# Antibody Fv variants against a Chitinophaga response regulator receiver domain-containing protein

Target (residues unprefixed): MKHTILHADDDTMFSRMVKLVLEQGGFEVHNAYDGESAWMLFNKMSFDSCLLDIRMPGLNGIDLGERIRNADKEVPIIYLSGEDPVLVEKEVFGRGGGNGYVSKSFRMKDLKTLLNKHLDIHQKQFKKWI

Starting Fv (heavy chain H:, light chain L:, each numbered sequentially): VH: QVQLVQSGAEVKKPGASVKVSCKASGYTFTDSAINWMRQAPGQGLEWMGWIDPENGETTYADKFQGRVTFTLDTSISTAYMELSRLRSDDTAVYYCARALGTVIGAGFGKWGQGTLVTVSS VL: DVVMTQSPLSLPVTLGQPASISCRSSQSLLNKWRFDFLHWYLQKPGQSPQLLIYLAPEQAWGVPDRFSGSGSGTDFTLKISRVEAEDVGVYYCMQGFQEPYTFGQGTKLEIK

Computed backbone of the complex, before any changes:
């Protein structure tokens, strides 16, 4: 099965670029362009990981991450943001329930590596319970 | 498997028109723009333009504006390129290619096999 | 129009040795999200072009790891770490930043 990602980010062109590269790498990416749409999609489908921007209109990424974590204690949440990590780190890993953070100045190689790392850990835990 | 299968080779006289077909399979036809290129014998590649199957939008390179038309038949997942008022220097292999994802300009992931169009008097 | 300049235009290489092809654009291909719209294709003898590298460093699906792309802005490089017989053909860079999309002149790679 392809690994399915929820990507929540209000920048539509950036989201399309990320989806392009990840899908060429074997991922299945579903974009949502605001926090409420992302939350609705999360409840409609199953995702192997979530990639969240912090700044979005309405429901921001930290609030979205909190909702996701309240609904699913194990799904990997990775924040992809242009914010200074020092300024957001506490909320990302605290209330935001995050498992990782990638700056938007990133290389796609580094994002792919982080996604695969967290997916591998999640799948090992799942196999342990089956 | 993503495939683009083009119509067969054509021989035309100067002043005529040619219409090349490009049948897509293995993906949702409306997900990606179809780009058209040509390659004259022994020469490099030249971009002619694209058509977006989602909305029918077209762009033509200025060199071909007024002579080329891109059309679609979405019911059979097929794109067409028609080049009119042919000249001998239009002799080339014509390619269709699928754009990567929904980002126009992000490269051409799959190419058709090519259609040789020979224009001779 | 954006002019794409490749060098060398002819590249004889010994089997198993590295190869490097340069591509330079007349203007920056970097967009505001830091993606470079520069792509590399291989046209093997008698075949249609195939995508090797897109958006400067990104490897297309099914392309061997010996192919890598690098560079940003106006200067780009395709590298082959160890040339194999199946790598023979003409390599093209292409920019997709600004219409009309334009190709380099091609670099013919041959085994010497």
């Amino acid at each position: 099965m392809k690994h399915t990602i929820l990507h929540a980010d209000d920048d539509t062109m950036f989201s399309r670029m990320v989806k392009l590269v990840l899908e060429q790498g074997g991922f299945e990416v579903h974009n949502a362009y605001d926090g409420e749409s992302a939350w609705m999609l999360f409840n409609k489908m199953s995702f192997d990981s979530c990639l969240l921007d912090i700044r979005m209109p309405g429901l921001n990424g930290i609030d979205l991450g909190e909702r996701i974590r309240n609904a699913d204690k194990e799904v990997p949440i990775i924040y992809l943001s242009g914010e200074d990590p020092v300024l957001v780190e506490k909320e990302v890993f605290g209330r935001g329930g995050g498992n990782g953070y990638v700056s938007k100045s990133f290389r796609m190689k580094d994002l792919k590596t982080l996604l695969n790392k967290h997916l591998d850990i999640h799948q090992k835990q799942f196999k342990k319970w089956i | 498997q993503v495939q683009l299968v083009q119509s067969g080779a054509e021989v035309k006289k100067p002043g005529a028109s040619v219409k090349v077909s490009c049948k897509a399979s293995g993906y949702t036809f409306t997900d990606s723009a179809i780009n058209w290129m040509r390659q004259a014998p022994g020469q490099g590649l030249e971009w002619m333009g694209w058509i977006d199957p989602e909305n029918g939008e077209t762009t033509y390179a200025d060199k071909f504006q007024g002579r080329v038309t891109f059309t679609l038949d979405t019911s059979i997942s097929t794109a067409y390129m028609e080049l009119s008022r042919l000249r001998s220097d239009d002799t080339a292999v014509y390619y269709c290619a699928r754009a990567l994802g929904t980002v126009i300009g992000a490269g051409f992931g799959k190419w058709g096999q090519g259609t040789l169009v020979t224009v001779s008097s | 129009d954006v002019v794409m300049t490749q060098s060398p235009l002819s590249l004889p290489v010994t089997l198993g040795q590295p190869a490097s092809i340069s591509c330079r654009s007349s203007q920056s291909l970097l967009n505001k999200w830091r993606f470079d719209f520069l792509h590399w294709y291989l046209q093997k003898p008698g075949q249609s072009p195939q995508l090797l590298i897109y958006l400067a460093p990104e490897q297309a699906w099914g392309v061997p790891d010996r192919f890598s792309g690098s560079g940003s802005g106006t200067d780009f490089t395709l590298k082959i770490s160890r040339v194999e017989a199946e790598d023979v053909g003409v390599y093209y860079c292409m920019q997709g930043f600004q219409e009309p999309y334009t190709f380099g002149q091609g670099t013919k790679l041959e085994i010497k």

All structures and binding outcomes here are predictions, untested by experiment.

## 1. R to L at position L:34

Replacing R with L at L:34, in CDR-L1, strengthened the modelled interaction. The arginine had no stable partner, whereas leucine rested against S105, which may explain the gain. This mutant became the running best.

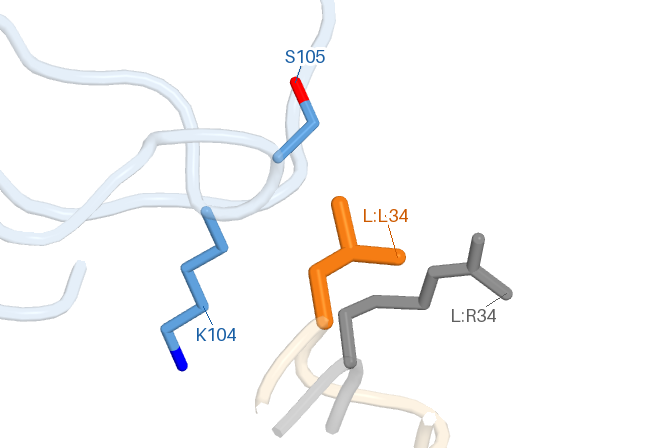
R to L at L:34 near K104 and S105, with the old side chain gray, the new one orange and target residues blue. In every panel, a dashed line is a polar contact in that particular model; the text follows the consensus of the predictions, so the two can differ.

## 2. W to Y at position L:33

W to Y at neighbouring L:33 left predicted binding about level. Both rings hydrogen-bonded to D11 and lay against D11, M13 and F14, so they appeared interchangeable. The running best kept tryptophan.

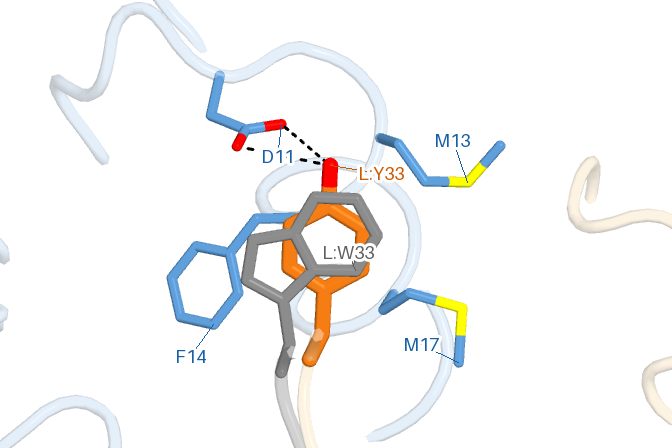
W to Y at L:33, beside D11, M13 and F14.

## 3. Replacements at H:102, L:33 and L:34

This mutant combined T to K at H:102 in CDR-H3, W to Y at L:33 and L to N at L:34, and the modelled interaction got stronger. Lysine lay along R16, which threonine had only grazed. Tyrosine preserved the tryptophan's contacts, while asparagine kept little of leucine's contact with S105. No single replacement could be credited, and all three entered the running best.

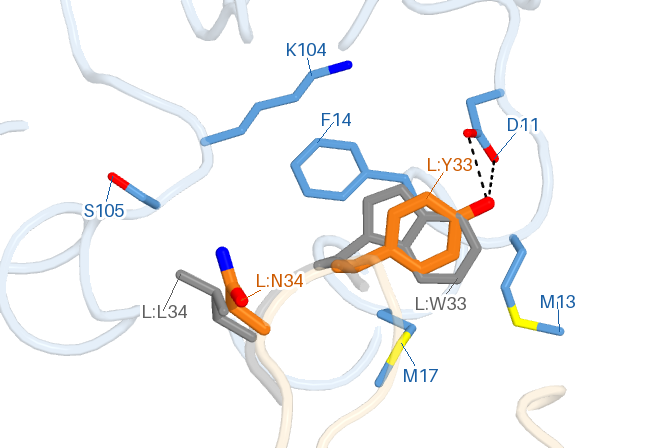
W to Y at L:33 and L to N at L:34, with D11, M13, F14 and S105.

## 4. K to V at position H:102

K to V at H:102 was expected to hurt binding. Both side chains met R16, so the contacts did not explain the difference, though a long, flexible residue may suit this spot better than a short, branched one. Lysine stayed.

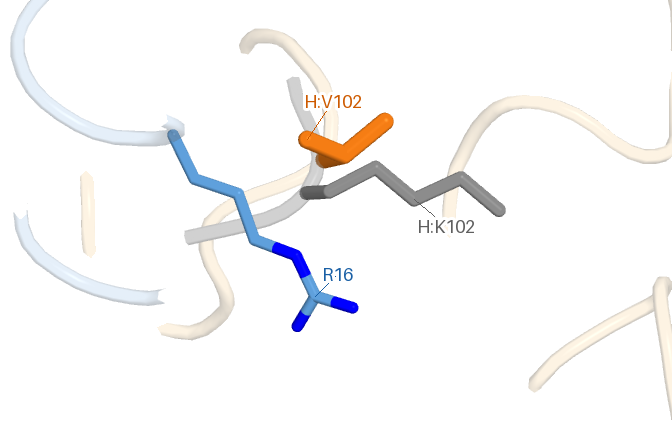
K to V at H:102, next to R16.

## 5. P to D at position L:57

With P to D at L:57, in CDR-L2, the modelled interaction grew stronger. Proline had made no lasting contact, while aspartate brought a negative charge just within reach of R107. Framework residues L:L42, L:K44 and L:Q50 also closed against W129, near the target's C-terminus. Charge attraction or a freer backbone may have contributed. The running best took on the aspartate.

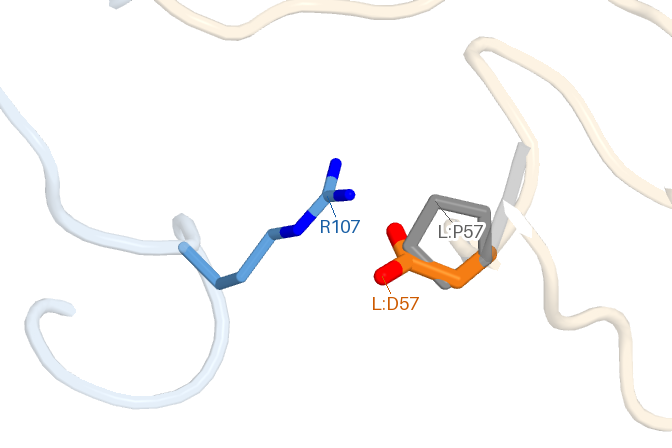
P to D at L:57 near R107, with the earlier binder overlaid on the new pose.

## 6. W to T at position L:61

Predicted binding weakened after W to T at L:61, also in CDR-L2. Tryptophan had leaned on F126 and I130; threonine instead hydrogen-bonded to the backbone of Q24, and the newly gained W129 contacts disappeared. The large ring probably helped hold the target's tail against the framework, and it was retained.

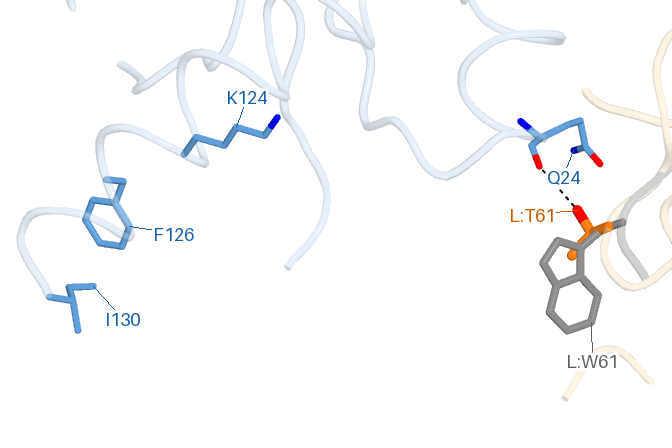
W to T at L:61, with Q24, F126 and I130.

## 7. E to Q at position L:58

E to Q at L:58, in CDR-L2, made the modelled interaction much weaker. Glutamate had touched V21 and formed a salt bridge with K112. Glutamine, similar in size but neutral, met M108 and offered K112 only a hydrogen bond. H:K102 gained contact with R16, but framework contacts with W129 were lost. The charge seemed important, and glutamate stayed.

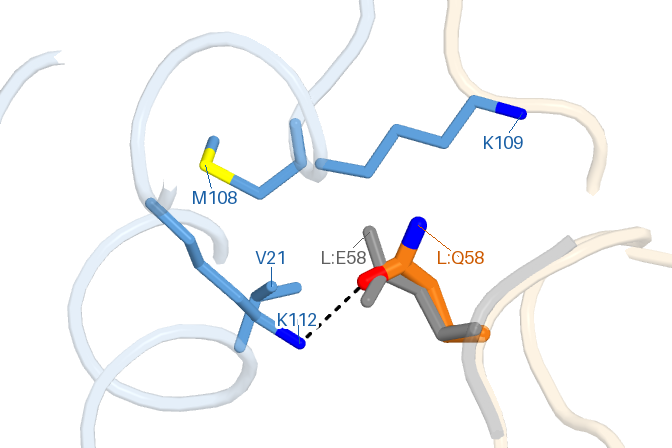
E to Q at L:58, among V21, M108 and K112.

## 8. E to F at position L:58

E to F at the same position was expected to hurt badly. The ring reached V21 and K109 but could not pair with K112. The binder shifted, bringing L:F35 against V21 while losing the salt bridge from L:D36 to R107 and some W129 contacts. Hydrophobic bulk apparently could not substitute for the charge, and the running best stood.

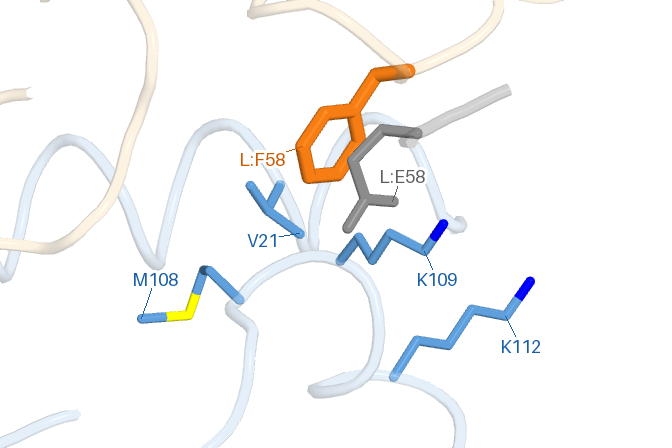
E to F at L:58, with V21, K109 and K112.

## 9. Y to R at position L:33

The modelled interaction got weaker with Y to R at L:33. Arginine still lay against D11, M13 and F14, and turned the D11 hydrogen bond into a salt bridge. Elsewhere, L:Y54 reached L20, and L:R66 lost its hydrogen bond to the K127 backbone. Placing a charge beside hydrophobic M13 and F14 may have cost more than the bridge returned. The replacement was dropped.

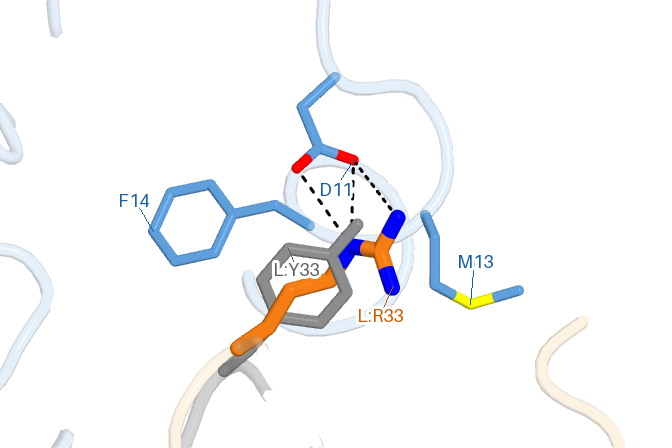
Y to R at L:33, beside D11, M13 and F14.

## 10. F to W at position L:35

F to W at L:35, in CDR-L1, sharply weakened predicted binding. Phenylalanine had nestled among F14, M17 and M108. Tryptophan exchanged F14 for V18, while L:Y33 lost M13, and L:L42 and L:K44 lost W129. The larger ring probably fitted this hydrophobic patch poorly, and phenylalanine remained.

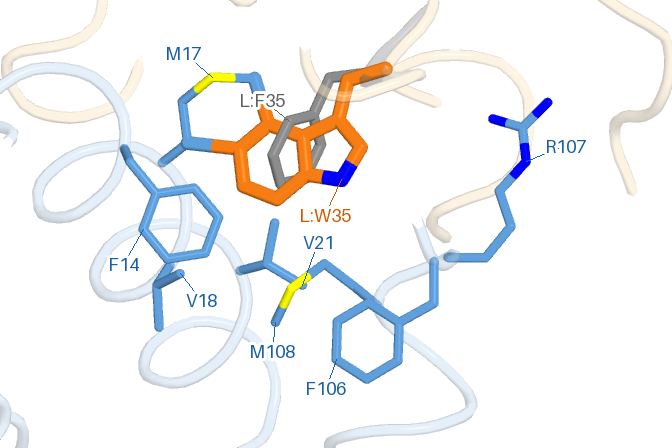
F to W at L:35, among F14, M17, V18 and M108.

## 11. L to K at position H:100

L to K at H:100, in CDR-H3, gave a weaker modelled interaction. Lysine kept leucine's contact with L20 and added Q24, and other binder residues gained contacts with R16, M13 and S105. However, L:L42, L:K44 and L:Q50 parted from W129. That loss, or a charge against nonpolar L20, may have outweighed the additions. The running best kept leucine.

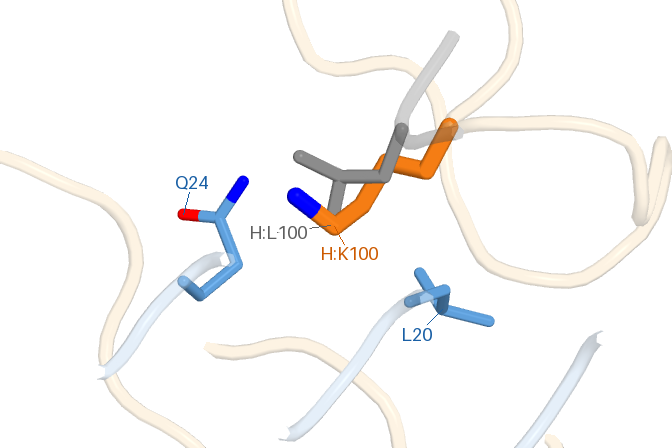
L to K at H:100, next to L20 and Q24.

## 12. Y to T at position L:33

Y to T at L:33 was expected to help binding. Threonine stayed against M13 and F14 but gave up D11 entirely. In CDR-H3, H:A106 gained L20 while H:V103 lost R16. These contacts did not clearly explain the gain, but they suggested that bonding to D11 was dispensable. This mutant became the running best.

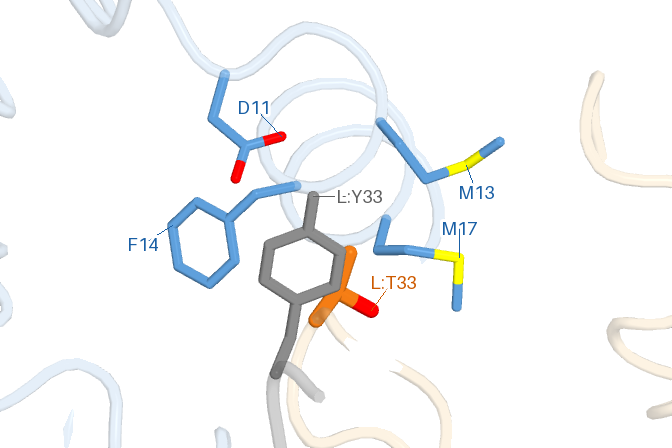
Y to T at L:33, with D11, M13 and F14.

## 13. W to L at position L:61

After W to L at L:61, the modelled interaction was weaker. Tryptophan had rested on F126, whereas leucine found no stable partner. H:V103 regained R16, but framework contacts with W129 again fell away. Hydrophobic character alone seemed insufficient without the ring's reach, and tryptophan stayed.

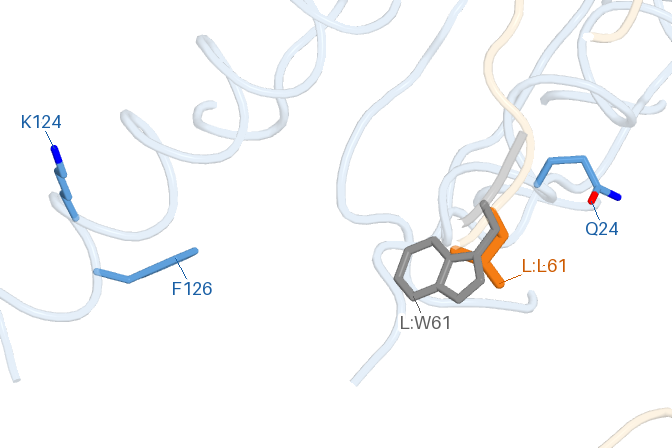
W to L at L:61, near Q24, K124 and F126.

## 14. Replacements at H:102, L:57 and L:61

Together, K to I at H:102, D to Q at L:57 and W to I at L:61 greatly weakened predicted binding. H:I102 met R16, where lysine had only brushed L20. L:Q57 lost the salt bridge that aspartate by then made with R107, and L:I61 touched Q24 instead of F126. The binder moved, H:V103 gained R16, and W129 contacts were lost. The damage could not be assigned to one replacement, and none was kept.

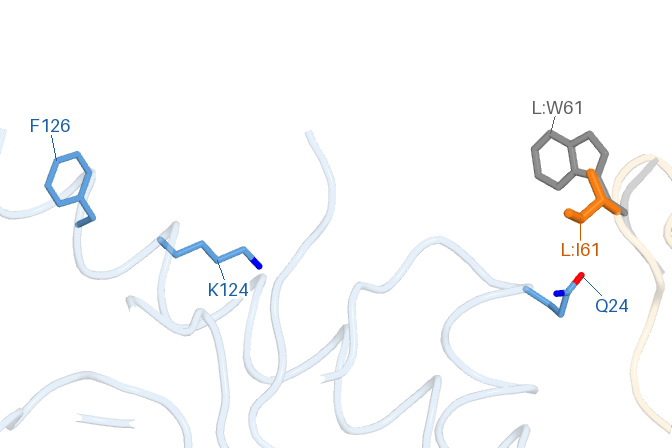
W to I at L:61, near Q24, K124 and F126.

## The best design and what the target favored

Mutant 12 was the best overall: VH: QVQLVQSGAEVKKPGASVKVSCKASGYTFTDSAINWMRQAPGQGLEWMGWIDPENGETTYADKFQGRVTFTLDTSISTAYMELSRLRSDDTAVYYCARALGKVIGAGFGKWGQGTLVTVSS VL: DVVMTQSPLSLPVTLGQPASISCRSSQSLLNKTNFDFLHWYLQKPGQSPQLLIYLADEQAWGVPDRFSGSGSGTDFTLKISRVEAEDVGVYYCMQGFQEPYTFGQGTKLEIK

It carried H:K102, L:T33, L:N34 and L:D57. Its interface was confidently predicted, and its modelled interaction was much stronger than that of the starting Fv.

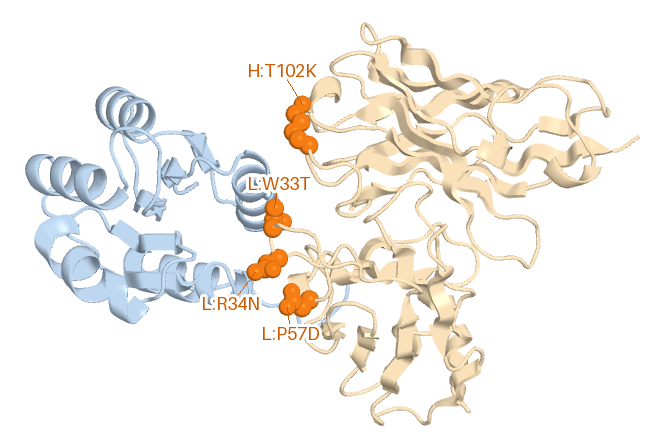
The final complex, with the target pale blue, the binder pale orange and side chains that differ from the start as orange spheres.

The predictions favored hydrophobic cover for the target's helical surface: L:F35 against F14, M17 and M108, L:F37 and L:L55 on M17, and H:L100, H:V103 and H:A106 around L20. Beside this patch they favored acidic side chains, with L:E58 facing K112, and L:D36 and L:D57 facing R107. At the target's tail they preferred a large aromatic residue at L:61 against F126, with the light-chain framework surrounding W129. Small, neutral threonine did best at L:33, and lysine outranked valine at H:102.

The predictions argued against removing the charge at L:58, enlarging L:F35, shrinking L:W61, or placing a positive charge at L:33 or H:100. Most unfavorable mutants also lost framework contacts with W129, so a new local contact was a poor guide unless the rest of the interface held.